Designing a nanobody against an ArsR-family regulator

The target is a bacterial transcriptional regulator of the ArsR family, and the binder is a nanobody, numbered sequentially along its chain.

Target sequence: MTEQSSSYLLADLERLQRAADILKTVAHPARLAIINFLEAGEQAVAQICKALGAPQPSISHHLGLMKAKGILSSRRNGSQVFYAVANKNVIEVIHCVRMHGQDSESCTAGSAPE

Starting nanobody: QVQLVESGGGSVQPGGSLRLSCVVSGYTSSVYEIGWFRQVPGKGLEWVSGIDLIEDATYYADSVKGRFTISQDNAKNTVYLQMNSLKPEDTAMYYCAAILLYGLPPLRYDYWGKGTQVTVSS

Predicted starting complex, target first:
């Protein structure tokens, strides 16, 4: 393989690996719920915990993991930490998965169940 | 329906140990997280510990970290809370509770056991 051809192959594998990492990370109900809540905008950790009804240690674990993978970003404002979706393509992927996962025999033409 | 049944409560002296069990039945594949809560009569619920059943991640309140250990046995659909170095302030009714994959947003503990009493006194 030429040096240029080898460089293209490595770049393609790296992109596929990053995509696989992102998909693995978002394939968790708590992480999907967090991303869904953050779709409309940035939120403080306390607000995420309150809205989702889950203890802060559990929520903070998922937020940290998603930040480490580049899915979310954070900023500090005083004693509060705010999280936002950094990779907006994740929102589109999740919407696509949610639409197919909502299919039922009574809702094949739409998303309304029973 | 998901059903939760706690057991293993009782009376112990300070410094003692107890192991609580939470047996989960019904649509067990829909349960994603189990938490332990405790309540002293006349006071609010206090979250104690939780376990993410998908990834085996465990979480603890600061008041019990280092003394309590949560674990699961998937073959028995059971979650355990090993409570060591018990103190009088650990005296409470202990409940296990579940978050379901199909629960309404937000992610809340929607299903609760009836509780098991833990009493720590000399």
């Amino acid at each position: 393989m030429t040096e240029q051809s080898s460089s293209y192959l490595l770049a393609d594998l790296e992109r596929l690996q990053r995509a696989a990492d992102i998909l693995k990370t978002v394939a968790h109900p708590a992480r999907l719920a967090i991303i869904n809540f953050l779709e409309a905008g940035e939120q403080a950790v306390a607000q995420i915990c309150k809205a989702l009804g889950a203890p802060q240690p559990s929520i903070s674990h998922h937020l940290g993991l998603m930040k480490a993978k580049g899915i979310l970003s954070s900023r500090r404002n005083g004693s509060q930490v705010f999280y936002a979706v950094a990779n907006k393509n994740v929102i589109e992927v999740i919407h696509c998965v949610r639409m197919h996962g909502q299919d039922s025999e009574s809702c094949t033409a739409g998303s309304a169940p029973e | 329906q998901v059903q939760l049944v706690e057991s293993g409560g009782g009376s112990v002296q300070p410094g003692g140990s107890l192991r609580l069990s939470c047996v989960v039945s019904g649509y067990t594949s829909s349960v994603y997280e189990i938490g332990w809560f405790r309540q002293v009569p006349g006071k609010g619920l206090e979250w104690v510990s939780g376990i993410d059943l998908i990834e085996d991640a465990t979480y603890y309140a600061d008041s019990v970290k280092g003394r309590f250990t949560i674990s699961q046995d998937n073959a028995k659909n059971t979650v355990y809370l090993q409570m060591n170095s018990l103190k009088p302030e650990d005296t409470a009714m202990y409940y296990c509770a579940a978050i379901l994959l199909y629960g309404l947003p937000p992610l809340r503990y929607d299903y609760w056991g009836k509780g098991t009493q833990v009493t720590v006194s000399s």

The site spans helices and loops of the target: a stretch from His28 to Ala33, a turn from Ala51 to Pro55, and a helix bearing Pro57, Ser58, His61 and His62. It offers nonpolar surface alongside histidines and the positive charge of Arg31. Every structure and outcome here is computed, and none is measured.

Each design mutates the reference, meaning the best nanobody so far. Mutated residues always belong to the binder, and the residues they touch belong to the target.

Problem: Tyr32 in CDR1 packs against His28 and Pro29, and Asp52 in CDR2 hydrogen-bonds to His28. How does Tyr32→Asn/Asp52→His change binding?

Solution: It erodes predicted binding, and no reliable pose emerges. Losing either the ring or the carboxylate beside His28 could be responsible.

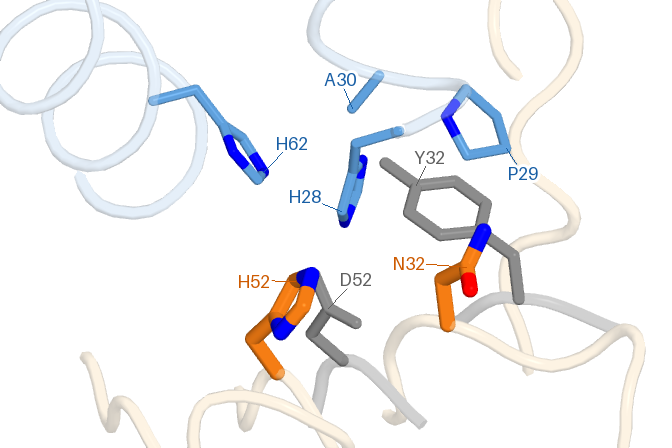
Tyr32→Asn/Asp52→His near target His28 and Pro29, with old side chains gray, new ones orange and target residues blue. In every panel, a dashed line is a polar contact in that particular model; only those that persist from model to model count as bonds in the text.

Problem: Ser29 in CDR1 makes no lasting contact, and Arg108 in CDR3 grazes Leu52. What is expected of Ser29→Tyr/Arg108→Gln?

Solution: Binding is likely impaired relative to the reference, with the pose uncertain. Such marginal starting contacts do not explain the loss.

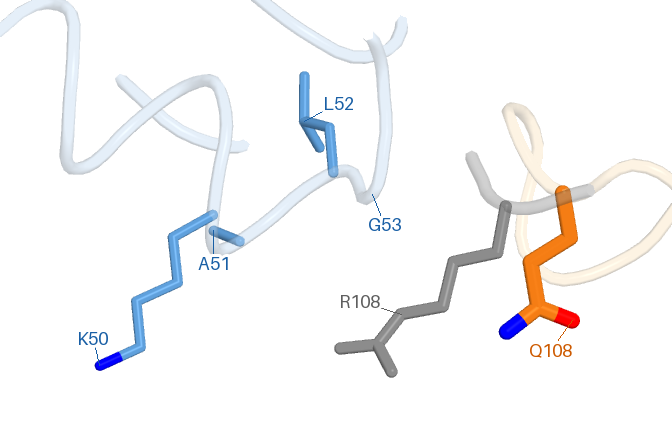
Arg108→Gln beside target Ala51, Leu52 and Gly53.

Problem: Tyr59 in CDR2 lies against Pro57, Ser58 and His61, while in CDR3 Arg108 grazes Leu52 and Tyr109 covers Pro55. Is Tyr59→Arg/Arg108→Ile/Tyr109→Ser a help, a hindrance or neither?

Solution: A predicted hindrance, leaving no dependable pose. Aromatic rings stack well on prolines, so removing these tyrosines may cost useful packing.

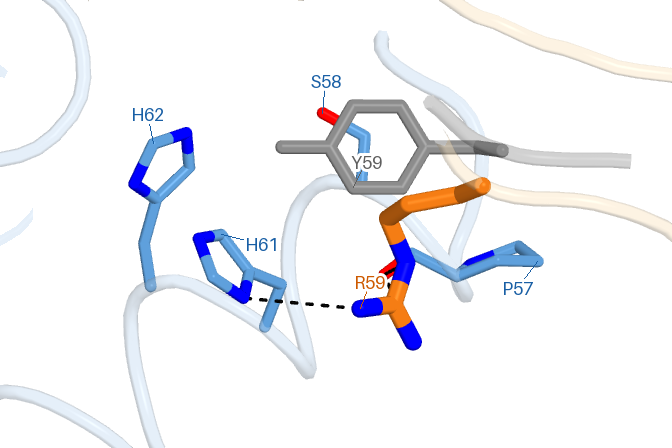
Tyr59→Arg beside target Pro57, Ser58 and His61.

Problem: Would Tyr32→Met/Tyr59→Ser, replacing the rings on His28 and Pro29 and on the Pro57 helix, outcompete the reference?

Solution: No, it is predicted to lose, and its placement is unclear. Neither flexible methionine nor small serine offers a flat face, which may be the trouble.

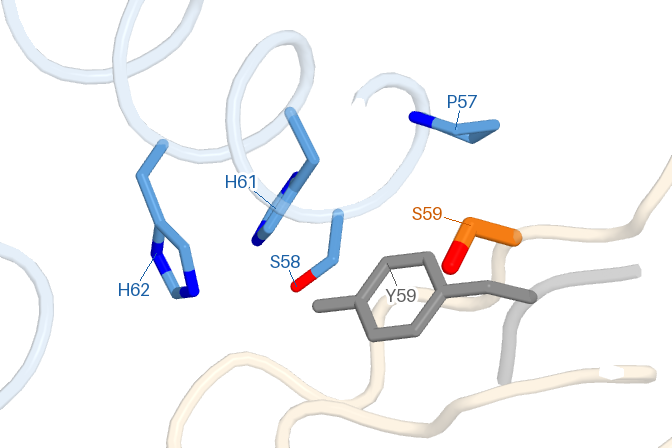
Tyr59→Ser beside target Pro57, Ser58 and His61.

Problem: Leu101 in CDR3 packs against Pro29, and Arg108 brushes Leu52. What does Leu101→Ala/Arg108→Gln do to binding?

Solution: It leaves predicted binding about as is, so the reference stays. Ala101 hardly reaches Pro29 and Gln108 makes no steady contact, suggesting that neither original side chain is essential. This also casts suspicion on Ser29→Tyr in the earlier pair.

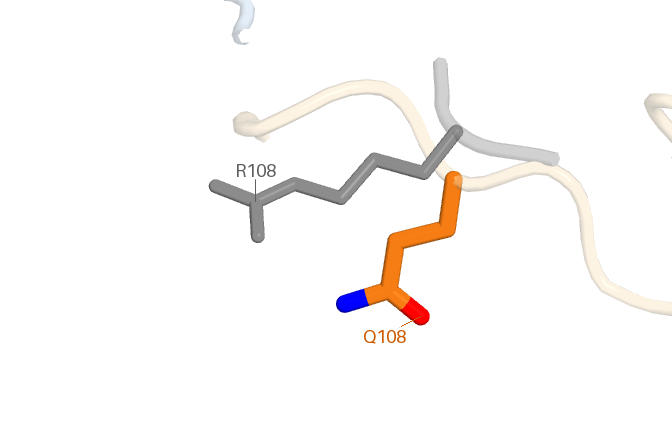
Arg108→Gln, with the old binder laid onto the new pose and no target residue near enough to draw.

Problem: Glu55 in CDR2 rests on His28 and forms a salt bridge with Arg31, while Leu104 in CDR3 has no stable contact. How should Glu55→Asp/Leu104→Phe compare with the reference?

Solution: Binding is likely much improved, and this design becomes the reference. Asp55 keeps the salt bridge and trades the His28 contact for a hydrogen bond to His61, while Phe104 packs against Leu32. The shorter acid may fit better between its partners, and the ring adds nonpolar contact, but their shares cannot be separated.

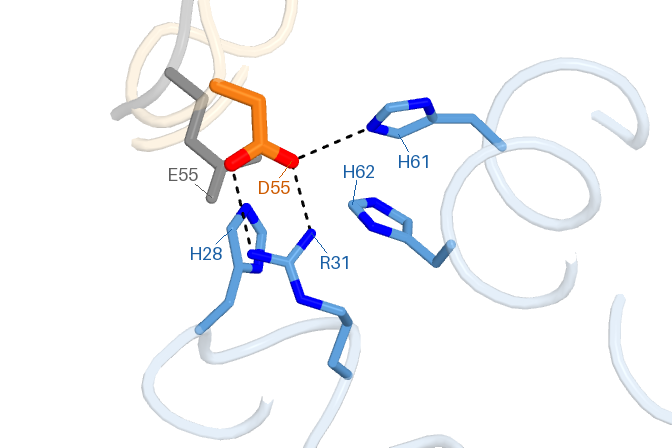
Glu55→Asp among target His28, Arg31 and His61.

Problem: Tyr32 now rests on Pro29, and Tyr59 still meets Pro57, Ser58 and His61. What is your verdict on Tyr32→Ala/Tyr59→Asp?

Solution: A major hindrance, by prediction, with no trustworthy pose. Alanine offers little surface, and aspartate puts a charge where a ring was packed, so both sites plausibly suffer.

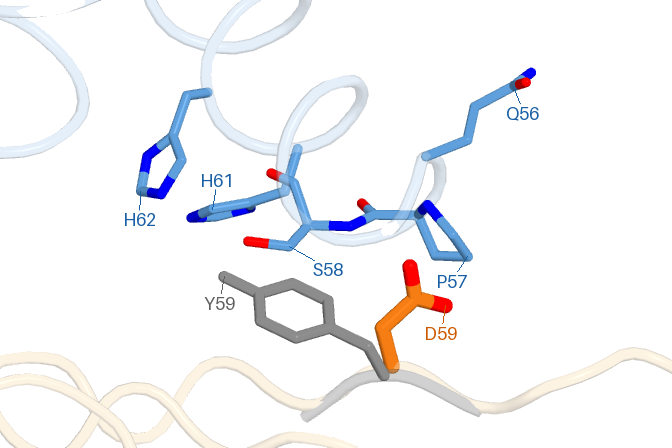
Tyr59→Asp near target Pro57, Ser58 and His61, with the variant laid onto the earlier pose.

Problem: Asp52 hydrogen-bonds to His28, and Tyr59 lines the Pro57 helix. Would Asp52→Pro/Tyr59→Phe beat the reference?

Solution: No, it is expected to lose badly, and the pose is unresolved. Phenylalanine preserves the ring, so proline is the likelier cause: it removes the hydrogen-bonding group and constrains the CDR2 backbone.

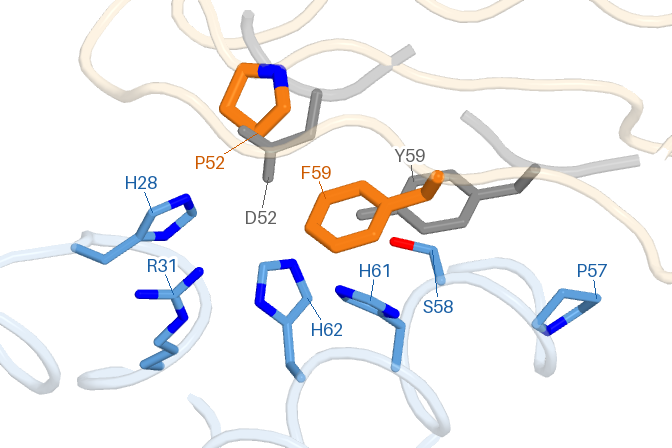
Asp52→Pro/Tyr59→Phe near target His28, Pro57, Ser58 and His61.

Problem: Asp52 engages His28, while Asp55 links Arg31 and His61. How does Asp52→Ser/Asp55→Asn affect binding?

Solution: It sharply erodes predicted binding, and no convincing pose remains. Both replacements can hydrogen-bond but are neutral, which suggests that this patch needs negative charge.

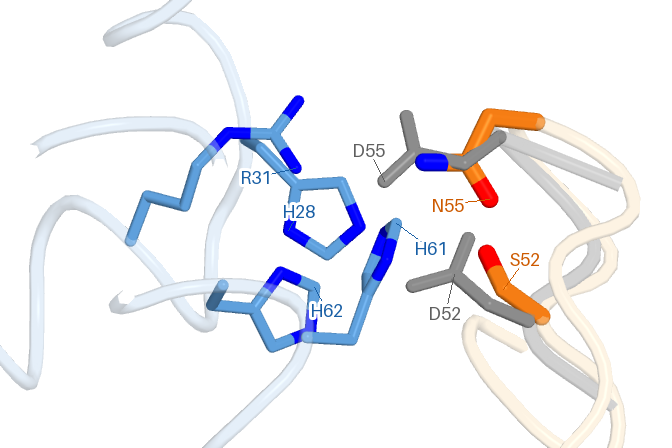
Asp52→Ser/Asp55→Asn near target His28, Arg31 and His61, with the variant laid onto the earlier pose.

Problem: Asp55 pairs with Arg31 and His61, and Pro105 in CDR3 skims Ala33 and Leu52. What outcome do you expect from Asp55→Glu/Pro105→Arg?

Solution: Binding is likely much impaired. Glu55 keeps the salt bridge and returns to His28, but loses the bond to His61, while Arg105 only brushes Ala33. New contacts from Phe104 to Arg98 and from the Leu107 backbone to Leu52 do not compensate. The result fits a preference for the shorter acid, though losing proline's rigidity could also matter.

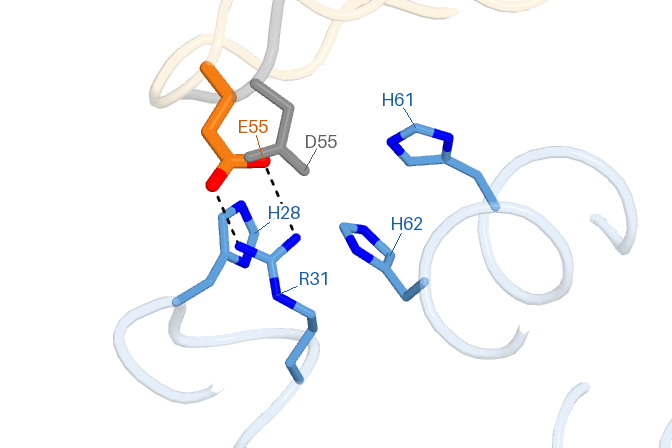
Asp55→Glu among target His28, Arg31 and His61.

Problem: With Tyr32 on Pro29 and Tyr59 against Pro57, Ser58 and His61, does Tyr32→Phe/Tyr59→Glu help, hinder or do neither?

Solution: It hinders greatly in the prediction, and the binder finds no clear placement. Position 32 loses only a hydroxyl, so exchanging the ring at 59 for a charge is the stronger suspect.

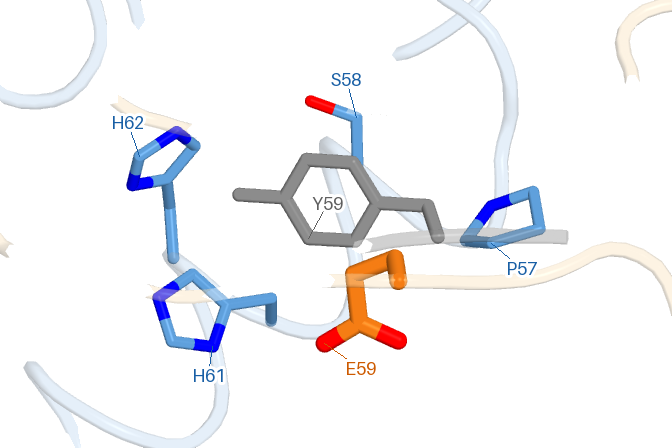
Tyr59→Glu beside target Pro57, Ser58 and His61.

Problem: Asp55 holds Arg31 and His61, Tyr59 covers the Pro57 helix, and Pro105 lightly touches Ala33 and Leu52. Would Asp55→Asn/Tyr59→Gly/Pro105→Ile outcompete the reference?

Solution: No, it is predicted to fall far behind, without a credible pose. A salt bridge, an aromatic face and a loop constraint go together, and any could contribute.

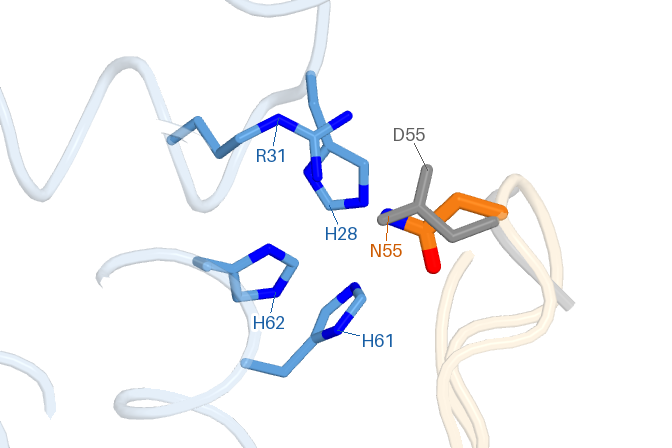
Asp55→Asn near target Arg31 and His61, with the variant laid onto the earlier pose.

Problem: In CDR3, Ile99 makes no steady contact, and Leu107 at this point packs only against Ala30. How does Ile99→Ser/Leu107→Gly change binding?

Solution: It boosts predicted binding, and both mutations enter the reference. Ser99 stays off the target, and Gly107 merely grazes Leu52, Gly53 and Ala54. These contacts do not explain the gain; the loop may simply settle differently.

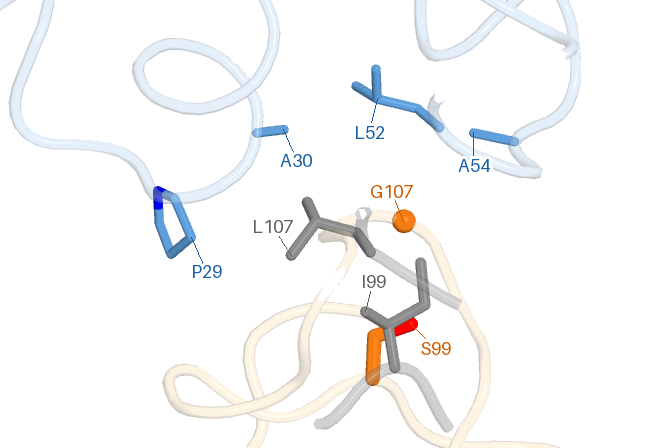
Ile99→Ser/Leu107→Gly, with target Pro29, Ala30, Leu52 and Ala54.

Problem: In CDR2, Asp52 bonds to His28, and Ala57 sits against His61. How should Asp52→Val/Ala57→Asp fare?

Solution: Binding is likely far weaker than the reference's, and the pose is in doubt. Valine's side chain cannot hydrogen-bond, and an acid at 57 is apparently no substitute, perhaps because it crowds His61.

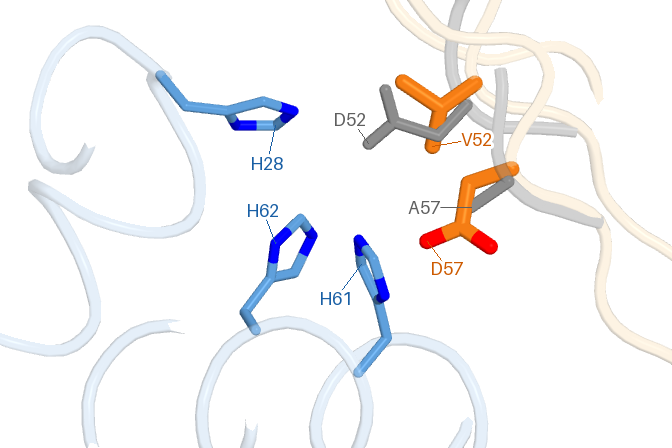
Asp52→Val/Ala57→Asp near target His28, His61 and His62, with the variant laid onto the earlier pose.

Problem: Tyr59 packs against Pro57, Ser58 and His61, and Leu101 against Pro29. Is Tyr59→Phe/Leu101→Phe a help or a hindrance, or neither?

Solution: Neither, really, as modelled, so the reference stays. Each phenylalanine keeps its predecessor's contacts. Position 59 thus seems to need the ring more than the hydroxyl, which supports blaming Asp52→Pro earlier.

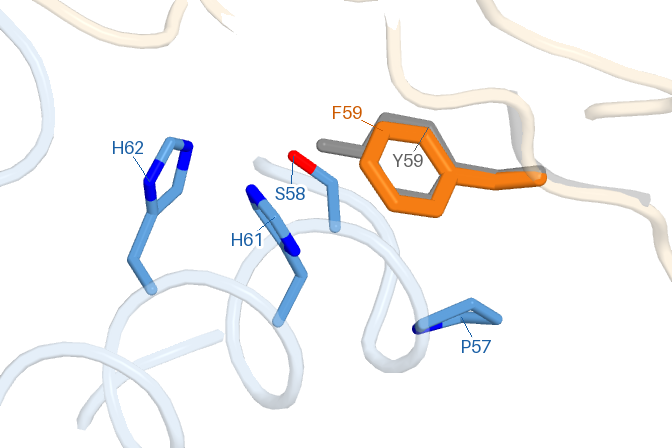
Tyr59→Phe beside target Pro57, Ser58 and His61.

Problem: In CDR3, Leu100 has no lasting contact, Leu101 meets Pro29, and Gly107 skims Leu52, Gly53 and Ala54. Would Leu100→Ala/Leu101→Pro/Gly107→Leu outcompete the reference?

Solution: Yes, it is predicted to, and all three are kept. Ala100 remains off the target, and Pro101 still packs on Pro29. Leu107 nestles among Ala30, Ala33, Leu52 and Ala54, with a backbone hydrogen bond to Leu52, and Asp52 gains a hydrogen bond to His62. The altered loop may seat leucine better than before, though no mutation is isolated.

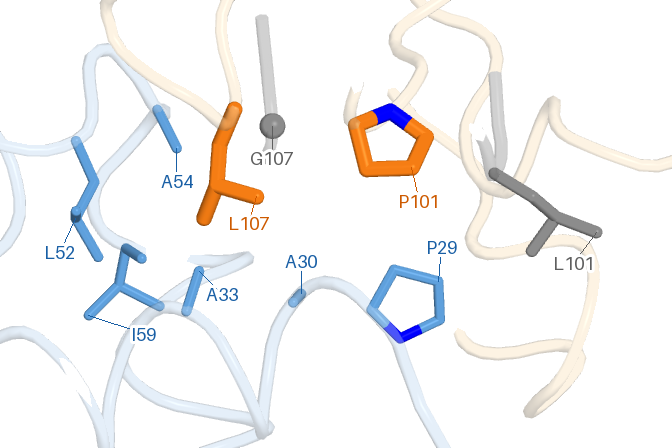
Leu101→Pro/Gly107→Leu near target Pro29, Ala30, Ala33, Leu52 and Ala54.

This last design is the best overall, carrying Glu55→Asp/Ile99→Ser/Leu100→Ala/Leu101→Pro/Leu104→Phe. Its predicted binding is far better than the starting nanobody's, with moderate confidence in the interface.

Final sequence: QVQLVESGGGSVQPGGSLRLSCVVSGYTSSVYEIGWFRQVPGKGLEWVSGIDLIDDATYYADSVKGRFTISQDNAKNTVYLQMNSLKPEDTAMYYCAASAPYGFPPLRYDYWGKGTQVTVSS

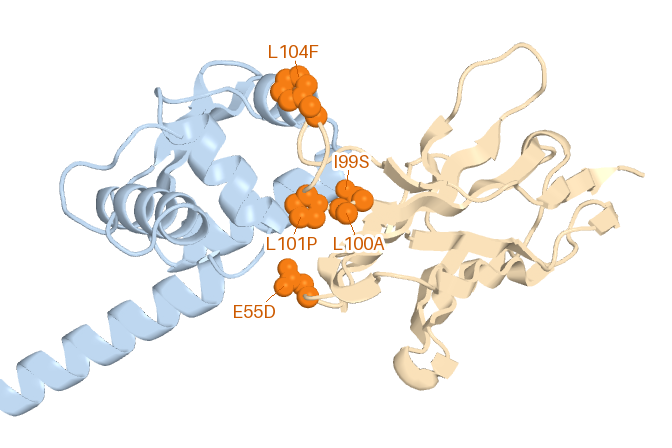
The whole final complex, with the target pale blue, the binder pale orange and side chains that differ from the start as orange spheres.

What does this target want from a binder? The predictions favor short acids in CDR2: Asp52 for the target's His28 and His62, and Asp55 for its Arg31 and His61. They favor an aromatic ring at binder position 59, tyrosine or phenylalanine, against Pro57, Ser58 and His61. Tyr32 over the target's Pro29, and Trp47 and Tyr109 around its Pro55, also carry the interface, though none is tested alone.

In CDR3, position 101 tolerates varied nonpolar side chains, and leucine at 107 suits the hydrophobic patch around the target's Leu52, apparently depending on the surrounding loop. Phe104 arrives with the largest gain but makes no steady contact in the final model. The predictions argue against neutralizing the CDR2 acids, putting a small or charged residue at 59, or replacing Tyr32 or Pro105, although each of these lessons comes from combined mutations.